Single mutations in a nanobody against Escherichia coli lysozyme

The target is lysozyme from Escherichia coli.

Target sequence: MKTSAAGRELIKREEGVRFTLYDDATGKSIKRAVNARGNPTIGVGHLVSRNDTSYDGVTLSQERVDQLLEADLADAERAINNNVHVKLSQNQFDALVSLVFNVGPGVKNVKSGIITLKDGRPSTLLRLLNRHDYKGAAEQILAWKYVKGEPILRPRRLREKKLFEAPDA

Starting nanobody, numbered sequentially along the chain: EVQLVESGGGLVQPGGSLRLSCTASGMLSNIYGMGWYRQAPGNQRELAATINYDGSTDYADSVKGRFTISRDKNTVYLQMNSLKPEDTAVYYCHLVNQYARFGFSEYWGQGTQVTVSS

Predicted structure:
């Protein structure tokens, strides 16, 4: 499956859109990727390598922002398509893409995510979903609300859960 | 081609303090996090402390309140206070580099011995 046009617009609204480099640790604009204290970032949450000078002093067009987003969405879409073995509605798929795009699919020994926990086991959300427990999976969206122990992401998770539970048009 | 150079290990009496440091060099895209793992004889390598790119930290319960991790650019420090014999281990510097949105690589130091004995 692929993210719908409505799903892409939702992700842009949730992530924000920036046409020039910024530091994701401070939220402030930077002229060079090497100057970021955190991660140099551009577009819709697009990670820039610190040694990549191609965005230094550049203002992206909307077309270029959309190209970067399309490429970044492909990774999240692939993670869902390869690991979810039950049918998804478009609303369910778009909600999961938004969630994976924000939280990540996970990497064993590095970080827990929607597909894989740090210990290498699947997330509770993924396990319930693949057992056709769509209601249980929807509740598990809310488990991914914390930043540094605070439930900062809860409002976004609630919007994603609502989308996941929404009937098809 | 990432190199991690550790220093600061040694022998210390119970209740003493040590400060470990680890400097990363070589080609890095973005540092996702740095940290310290430890391995006592006969045990698996276990987390002691991590510090992520956003400054958030995580500590093993056994060291919480006694160990403090901090980072300055490519160098990570572990301040170890109120050391106990149970802290005796080889301490390994750990670095996670992020080369793509969801692409990560891990690097390990060669280890530095910390021995706490009376």
């Amino acid at each position: 499956m692929k993210t719908s046009a409505a799903g892409r617009e939702l992700i842009k609204r949730e992530e924000g859109v920036r046409f020039t480099l910024y530091d994701d640790a401070t939220g402030k604009s930077i002229k060079r990727a090497v100057n970021a204290r955190g991660n140099p970032t551009i577009g819709v949450g697009h990670l820039v390598s610190r040694n990549d000078t191609s965005y230094d002093g550049v203002t992206l067009s909307q077309e270029r922002v959309d190209q970067l987003l399309e490429a970044d969405l492909a990774d999240a879409e692939r993670a869902i398509n390869n690991n979810v073995h039950v049918k998804l509605s478009q609303n369910q798929f778009d909600a999961l893409v938004s969630l994976v795009f924000n939280v990540g699919p996970g990497v064993k020994n590095v970080k827990s995510g929607i597909i894989t926990l740090k210990d290498g086991r699947p997330s509770t959300l993924l396990r319930l979903l693949n057992r056709h427990d769509y209601k249980g999976a929807a509740e598990q969206i809310l488990a991914w609300k914390y930043v540094k122990g605070e439930p900062i992401l809860r409002p976004r998770r609630l919007r994603e859960k609502k989308l996941f539970e929404a009937p098809d048009a | 081609e990432v190199q991690l150079v550790e220093s600061g290990g040694g022998l210390v009496q119970p209740g003493g303090s040590l400060r470990l440091s680890c400097t990363a060099s070589g080609m890095l895209s973005n540092i996702y996090g740095m940290g310290w793992y430890r391995q006592a004889p006969g045990n698996q390598r276990e987390l002691a402390a991590t510090i992520n790119y956003d400054g958030s930290t995580d500590y093993a319960d056994s060291v919480k309140g006694r160990f403090t991790i901090s980072r300055d650019k490519n160098t990570v420090y572990l301040q170890m206070n109120s050391l106990k014999p149970e802290d005796t281990a080889v301490y390994y510097c750990h670095l996670v580099n992020q080369y793509a949105r969801f692409g990560f690589s891990e690097y390990w130091g060669q280890g530095t011995q910390v021995t706490v004995s009376s």

All structures here are computed models, and every stated effect on binding comes from a calculated score of the interface, not from an experiment.

1. The first trial makes the mutation tyrosine 99 to threonine, in CDR3. Predicted affinity is higher, and the variant becomes the incumbent. Tyr99 has no steady contact with the target, and Thr99 only grazes the target's Leu47, so the position itself explains little. Elsewhere in the model, the binder's Arg101 gains a salt bridge with the target's Glu15 but loses its packing on Asp72. The backbone hydrogen bond between Ser29 and the target's Arg50 also disappears, as does the packing of Phe102 on Asp75. A smaller side chain may let the loop settle differently, though the mixed changes do not prove it.

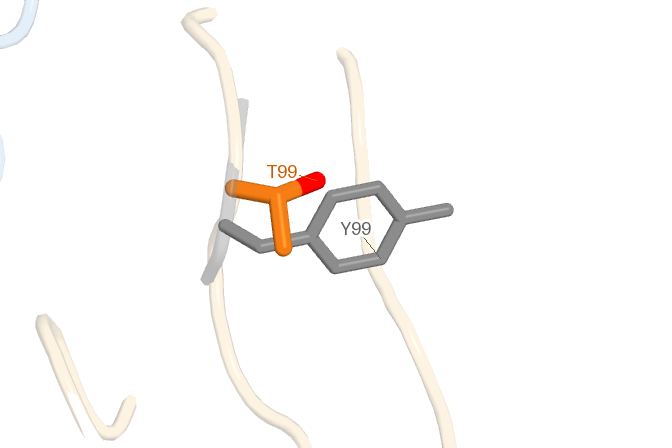
Tyrosine 99 to threonine, with the old side chain in gray and the new one in orange; no target residue, which would be blue, is close enough to be drawn. Only one of the repeated predictions is pictured each time, with dashes for its possible hydrogen bonds; the text counts only contacts that most of the models share.

2. Trial 2 tests phenylalanine 104 to leucine, also in CDR3. The variant is predicted to bind far more weakly, and the incumbent stays. Phe104 lies against the target's Val107 and Lys111. Leucine is also hydrophobic, but it is smaller and has no aromatic ring, which probably matters on this surface. The model gives no reliable placement for the variant, so its own contacts cannot be compared.

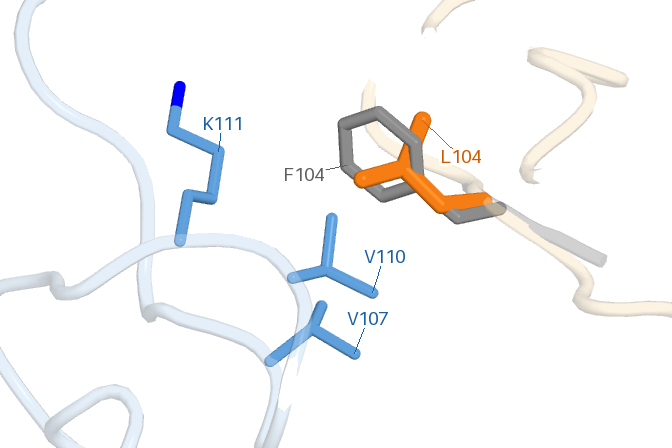
Phenylalanine 104 to leucine, laid onto the earlier design's pose, with the target's Val107, Val110 and Lys111.

3. In trial 3 the mutation is valine 96 to alanine, in CDR3. Predicted binding is improved, and the alanine is carried forward in the new incumbent. Both side chains pack on the target's Val110, so the direct contact survives the loss of two methyl groups. The gains appear around it: Tyr37 and His94 of the binder now pack on the target's Asn109, and Asp58 forms a salt bridge with Lys118. A plausible reading is that the smaller residue allows a closer fit of its neighbors.

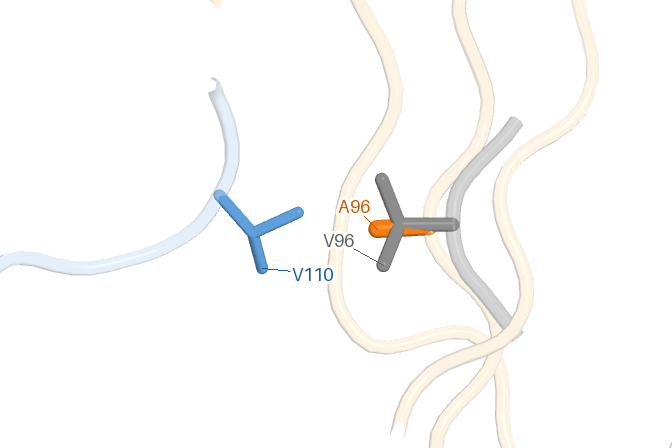
Valine 96 to alanine, beside the target's Val110.

4. Leucine 28 to asparagine, in CDR1, is the mutation of trial 4. It is predicted to destabilize the complex severely, and the incumbent is retained. In the incumbent, the backbone of residue 28 forms a hydrogen bond to the target's Asn51. Any residue could in principle offer that bond, so the side chain must matter in some other way; exchanging a hydrophobic group for a polar one is the likely fault. With no dependable pose for the variant, the contacts cannot settle the question.

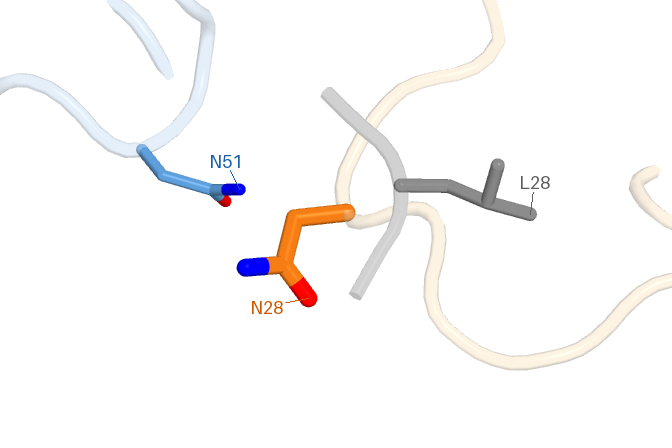
Leucine 28 to asparagine, laid onto the earlier design's pose, with the target's Asn51.

5. Trial 5 replaces phenylalanine 102 with arginine, in CDR3. Predicted affinity is much lower, and the incumbent does not change. Phe102 packs on the target's Asp75, Phe101, Gly104 and Pro105. Arg102 keeps the last three and adds a hydrogen bond to the backbone of Phe101, but loses Asp75. Farther away, Asn30 loses its hydrogen bonds to the backbone of Val48 and Arg50, and Tyr53 no longer packs on Gly38. The long, charged side chain seems a poor substitute for a flat aromatic one here, and its new hydrogen bond does not offset the wider losses.

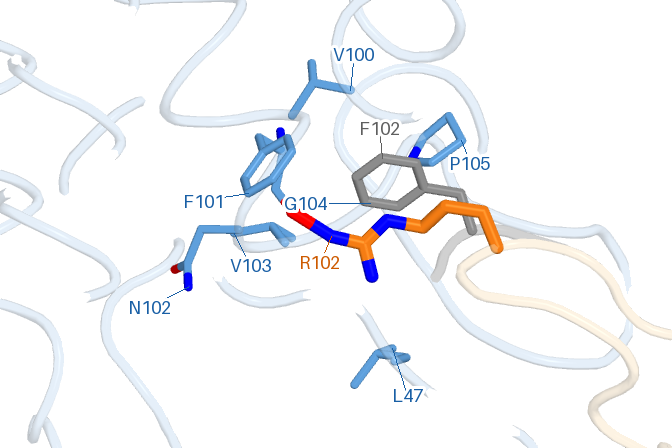
Phenylalanine 102 to arginine, with the target's Leu47, Val100, Phe101, Asn102, Val103, Gly104 and Pro105.

6. For trial 6 the mutation is arginine 101 to asparagine, in CDR3. The variant is expected to have greatly reduced affinity, and it is set aside. Arg101 does a great deal in the incumbent: it forms a salt bridge with the target's Glu15, hydrogen bonds to the backbone of Gly45 and Phe101, and packs on Gly45, Asp72 and Phe101. Asn101 retains only the packing on Phe101. Asparagine is shorter and uncharged, so it cannot replace the salt bridge. Contacts of His94 with Asn109 and of Gln98 with Asn39 are lost as well.

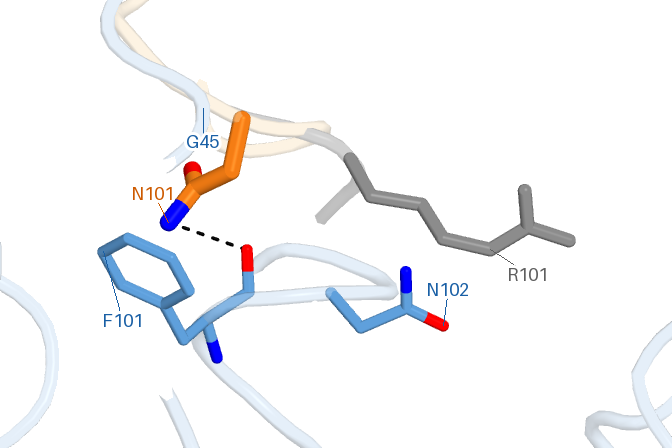
Arginine 101 to asparagine, with the old binder laid onto the new pose and the target's Gly45, Phe101 and Asn102.

7. Trial 7 returns to position 99, with threonine 99 to alanine. Predicted binding is sharply reduced, and Thr99 remains in the incumbent. This is a large effect for a residue that merely grazes the target's Leu47. No trustworthy pose is obtained for the variant, and the contacts do not explain the result. Threonine may help to hold the loop in shape, but that is only a guess.

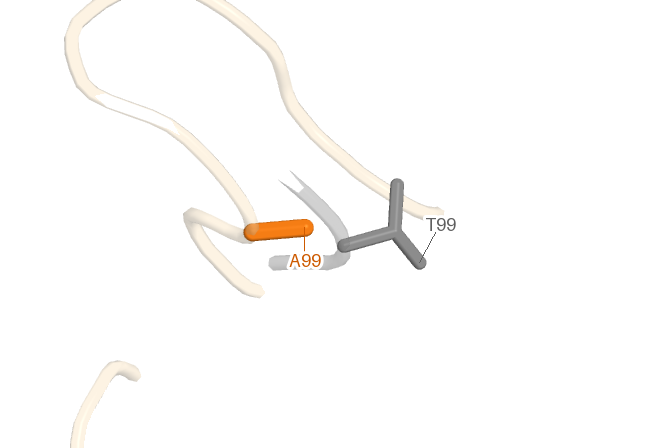
Threonine 99 to alanine, with no target residue close enough to be drawn.

8. In trial 8, asparagine 30 to valine is the mutation, in CDR1. The complex is predicted to be strongly destabilized, and the incumbent stands. The side chain of Asn30 hydrogen-bonds to the backbone of the target's Val48 and Arg50. Valine cannot form such bonds, and Val30 makes only slight contact with Asn39 and Arg50. Other contacts go too, among them the salt bridge between the binder's Asp58 and the target's Lys118. The loss of polar side-chain bonding is the simplest explanation.

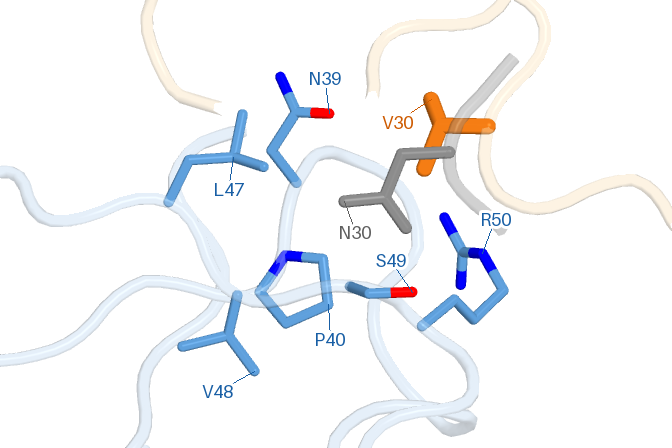
Asparagine 30 to valine, with the target's Asn39, Pro40, Leu47, Val48, Ser49 and Arg50.

9. Threonine 99 to isoleucine is tried in trial 9. Predicted binding is essentially unchanged, so the incumbent keeps its threonine. Both residues touch Leu47 only lightly, although Gln98 loses a hydrogen bond to the target's Asn39. Since isoleucine lacks a hydroxyl group, the hydroxyl of Thr99 does not appear essential. Both side chains are bulkier than alanine, which may be what counts.

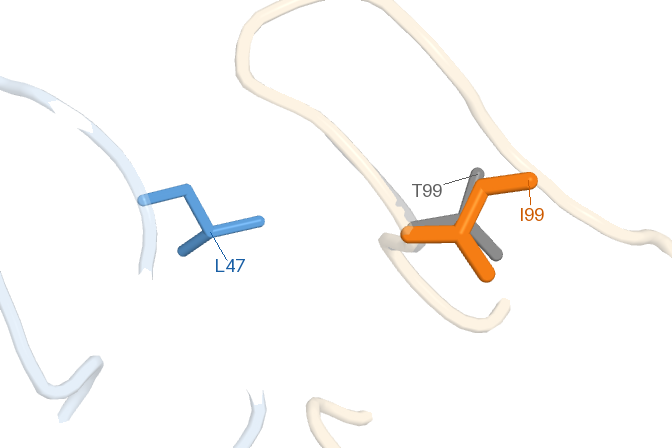
Threonine 99 to isoleucine, with the target's Leu47.

10. Trial 10 makes the mutation phenylalanine 104 to tyrosine. Predicted affinity is level with that of the incumbent, which is kept. Tyr104 packs on the target's Val107 and Val110, just as Phe104 does. The aromatic ring is preserved, and the added hydroxyl appears neither to help nor to harm.

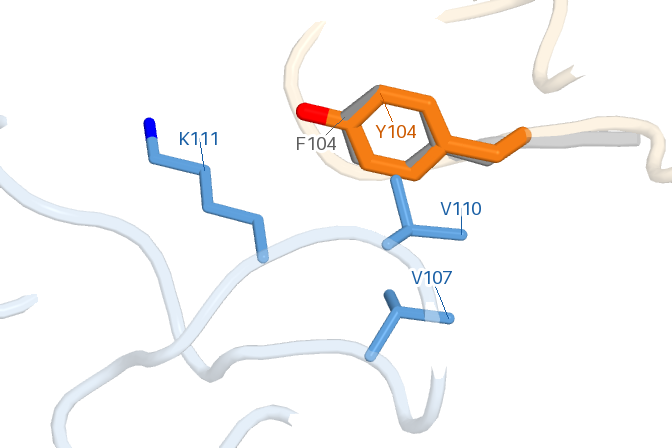
Phenylalanine 104 to tyrosine, with the target's Val107, Val110 and Lys111.

11. The mutation in trial 11 is glutamine 98 to tyrosine, in CDR3. The variant is predicted to bind far more weakly and is not adopted. Gln98 hydrogen-bonds to the target's Asn39 and packs on Leu47. Tyrosine is much bulkier and may not fit the same space. The modelled pose is too uncertain to show which contacts fail.

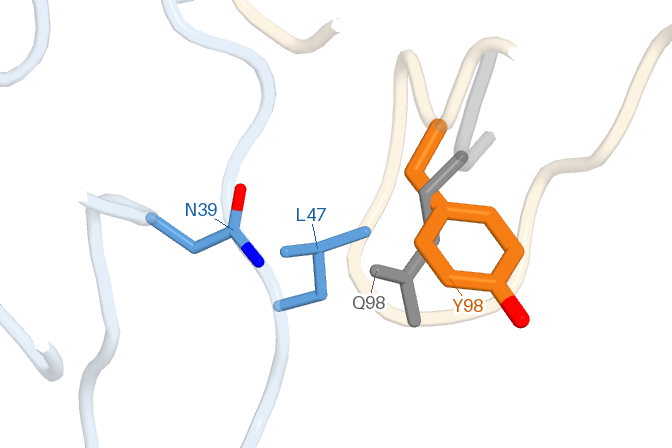
Glutamine 98 to tyrosine, laid onto the earlier design's pose, with the target's Asn39 and Leu47.

12. Trial 12 changes glutamic acid 106 to glutamine, in CDR3. The mutation is predicted to stabilize the complex, and it enters the new incumbent. Glu106 packs on the target's Val110; Gln106 keeps that contact and adds a side-chain hydrogen bond to the backbone of Lys108. Ser29 also gains a hydrogen bond to Ser49. The neutral amide, close in size to the acid it replaces, appears to suit this spot better than a negative charge.

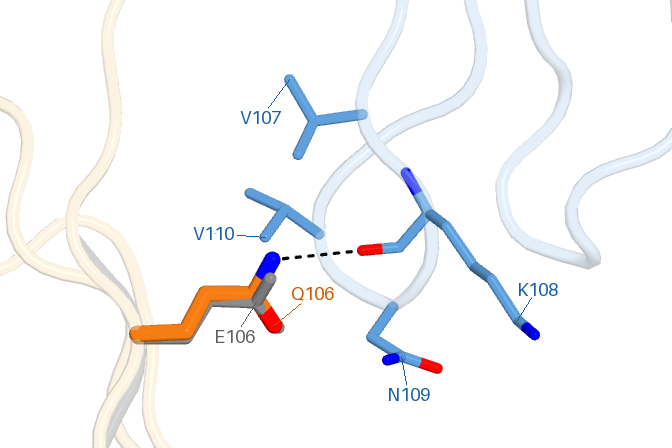
Glutamic acid 106 to glutamine, with the target's Val107, Lys108, Asn109 and Val110.

13. With trial 13, position 28 is revisited through leucine 28 to phenylalanine. No real change in predicted affinity results, and the incumbent remains. The backbone hydrogen bond to the target's Asn51 is replaced by a light touch on the same residue, while Ser29 now packs on Ser49. Phenylalanine, like leucine, is hydrophobic, which may be why it is tolerated where asparagine is not.

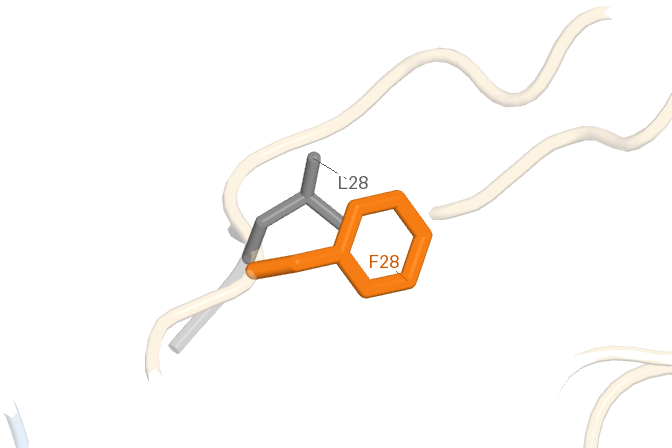
Leucine 28 to phenylalanine, with no target residue close enough to be drawn.

14. Trial 14 introduces asparagine 30 to tyrosine. The variant is predicted to bind more weakly, and the incumbent is unchanged. Asn30 hydrogen-bonds to the backbone of Val48 and Arg50 and packs on Ser49; Tyr30 has only loose contact with Gly38, Asn39 and Arg50. Nearby, Leu28 and Ser29 lose their hydrogen bonds to Asn51 and Ser49. Tyrosine has a polar group, but it is far larger than asparagine and does not recover the lost bonds.

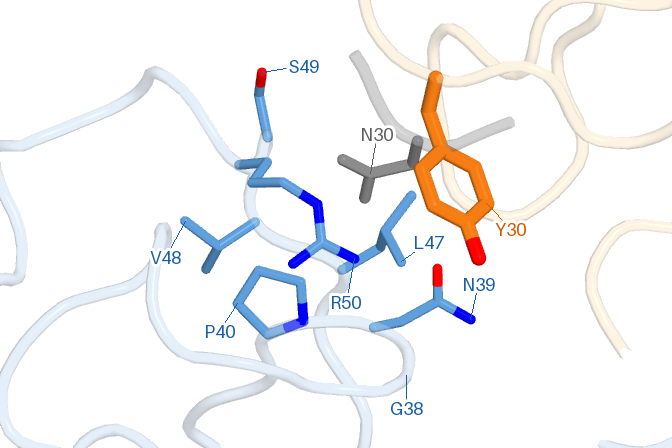
Asparagine 30 to tyrosine, with the target's Gly38, Asn39, Pro40, Leu47, Val48, Ser49 and Arg50.

15. Serine 29 to alanine, in CDR1, is the subject of trial 15. Predicted binding is about the same, and the serine stays. Its hydrogen bond to the target's Ser49 is lost, leaving Ala29 in faint contact with Ser49, Arg50 and Asn51. That bond therefore seems to contribute little on its own.

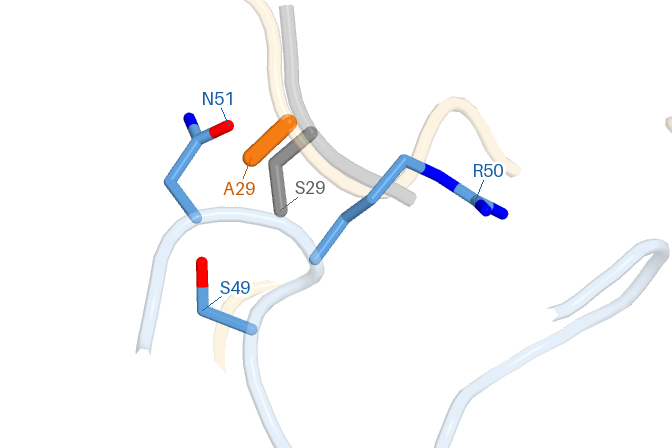
Serine 29 to alanine, with the target's Ser49, Arg50 and Asn51.

16. Trial 16 tests tyrosine 32 to asparagine, in CDR1. A large loss of affinity is predicted, and the incumbent holds. Tyr32 packs on the target's Val110 and Lys111. Asparagine is smaller, polar and without a ring, so it can hardly supply the same packing surface. The variant has no well-defined pose to examine.

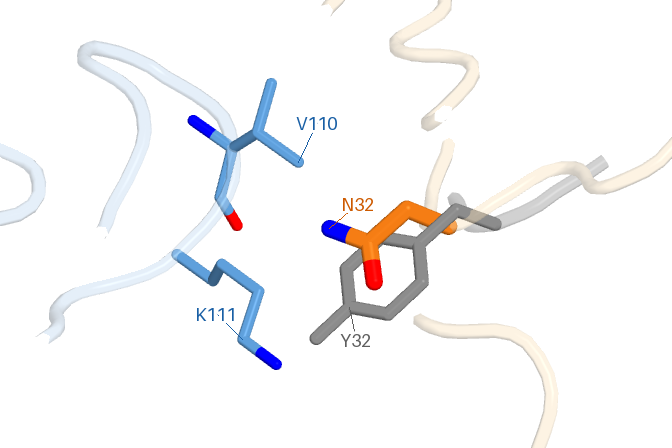
Tyrosine 32 to asparagine, laid onto the earlier design's pose, with the target's Val110 and Lys111.

17. Phenylalanine 104 to alanine is the mutation of trial 17. It is expected to reduce affinity greatly, and the incumbent is not replaced. Phe104 packs on Val107, Val110 and Lys111, whereas Ala104 just reaches Val107. Tyr53 gains hydrogen bonds to the target's Arg50 and to the backbone of Arg37, but these do not compensate. The loss of the large aromatic surface is the likely cause.

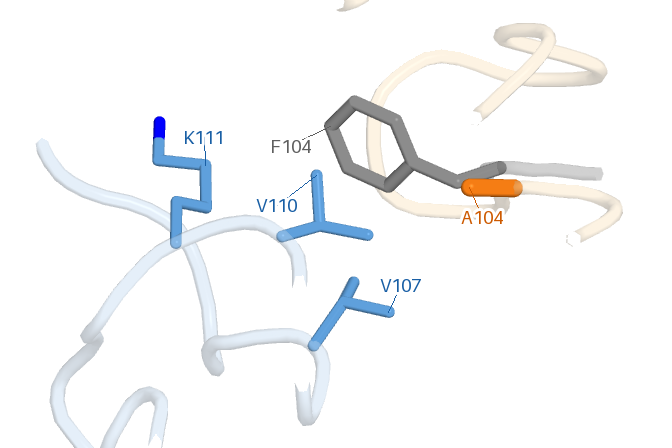
Phenylalanine 104 to alanine, with the target's Val107, Val110 and Lys111.

The best design overall is the incumbent from trial 12, which combines threonine 99, alanine 96 and glutamine 106. It is predicted to bind far more tightly than the starting nanobody.

Final sequence: EVQLVESGGGLVQPGGSLRLSCTASGMLSNIYGMGWYRQAPGNQRELAATINYDGSTDYADSVKGRFTISRDKNTVYLQMNSLKPEDTAVYYCHLANQTARFGFSQYWGQGTQVTVSS

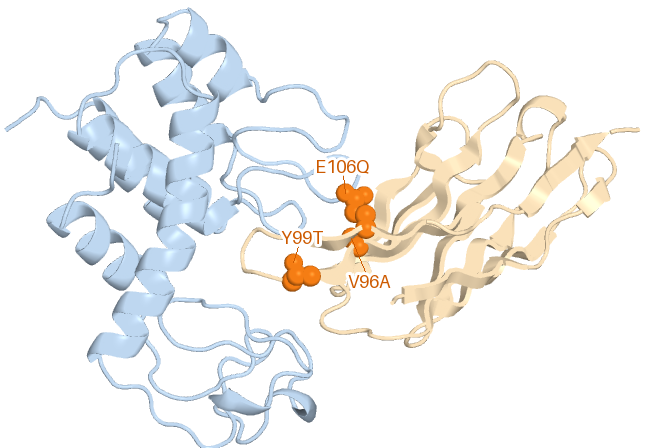
The whole final complex, with the target in pale blue, the binder in pale orange and the side chains that differ from the start as orange spheres.

What this target wants from a binder, as far as the predictions show, is an aromatic and hydrophobic core framed by a few well-placed polar groups. The clearest case is position 104, which faces Val107, Val110 and Lys111: phenylalanine and tyrosine serve equally well, while leucine and alanine are much worse. An aromatic residue is also favored at position 32, against Val110 and Lys111, and at position 102, near Phe101, Gly104 and Pro105, though each of these rests on a single substitution.

Close to Val110, position 96 favors a small residue, alanine over valine. At position 106, glutamine is preferred to glutamic acid, probably because it can bond to the backbone of Lys108 without bringing a negative charge.

Polar groups matter where they meet specific partners. Arginine 101 reaches Glu15 and the backbone of Gly45 and Phe101, and shortening it to asparagine is costly. Asparagine 30 bonds to the backbone of Val48 and Arg50, a role that neither valine nor tyrosine fills. Glutamine 98, beside Leu47, should not be exchanged for a bulky tyrosine. By contrast, the hydrogen bond of serine 29 to Ser49 looks dispensable.

Two positions matter more than their contacts suggest. Position 28 accepts leucine or phenylalanine but not asparagine, so a hydrophobic residue is the safer choice. Position 99 favors threonine over tyrosine and alanine, with isoleucine its equal; the reason remains open. The predictions therefore advise against removing aromatic rings around Val110, cutting back Arg101 or Asn30, and assuming that a residue with little contact can be changed freely.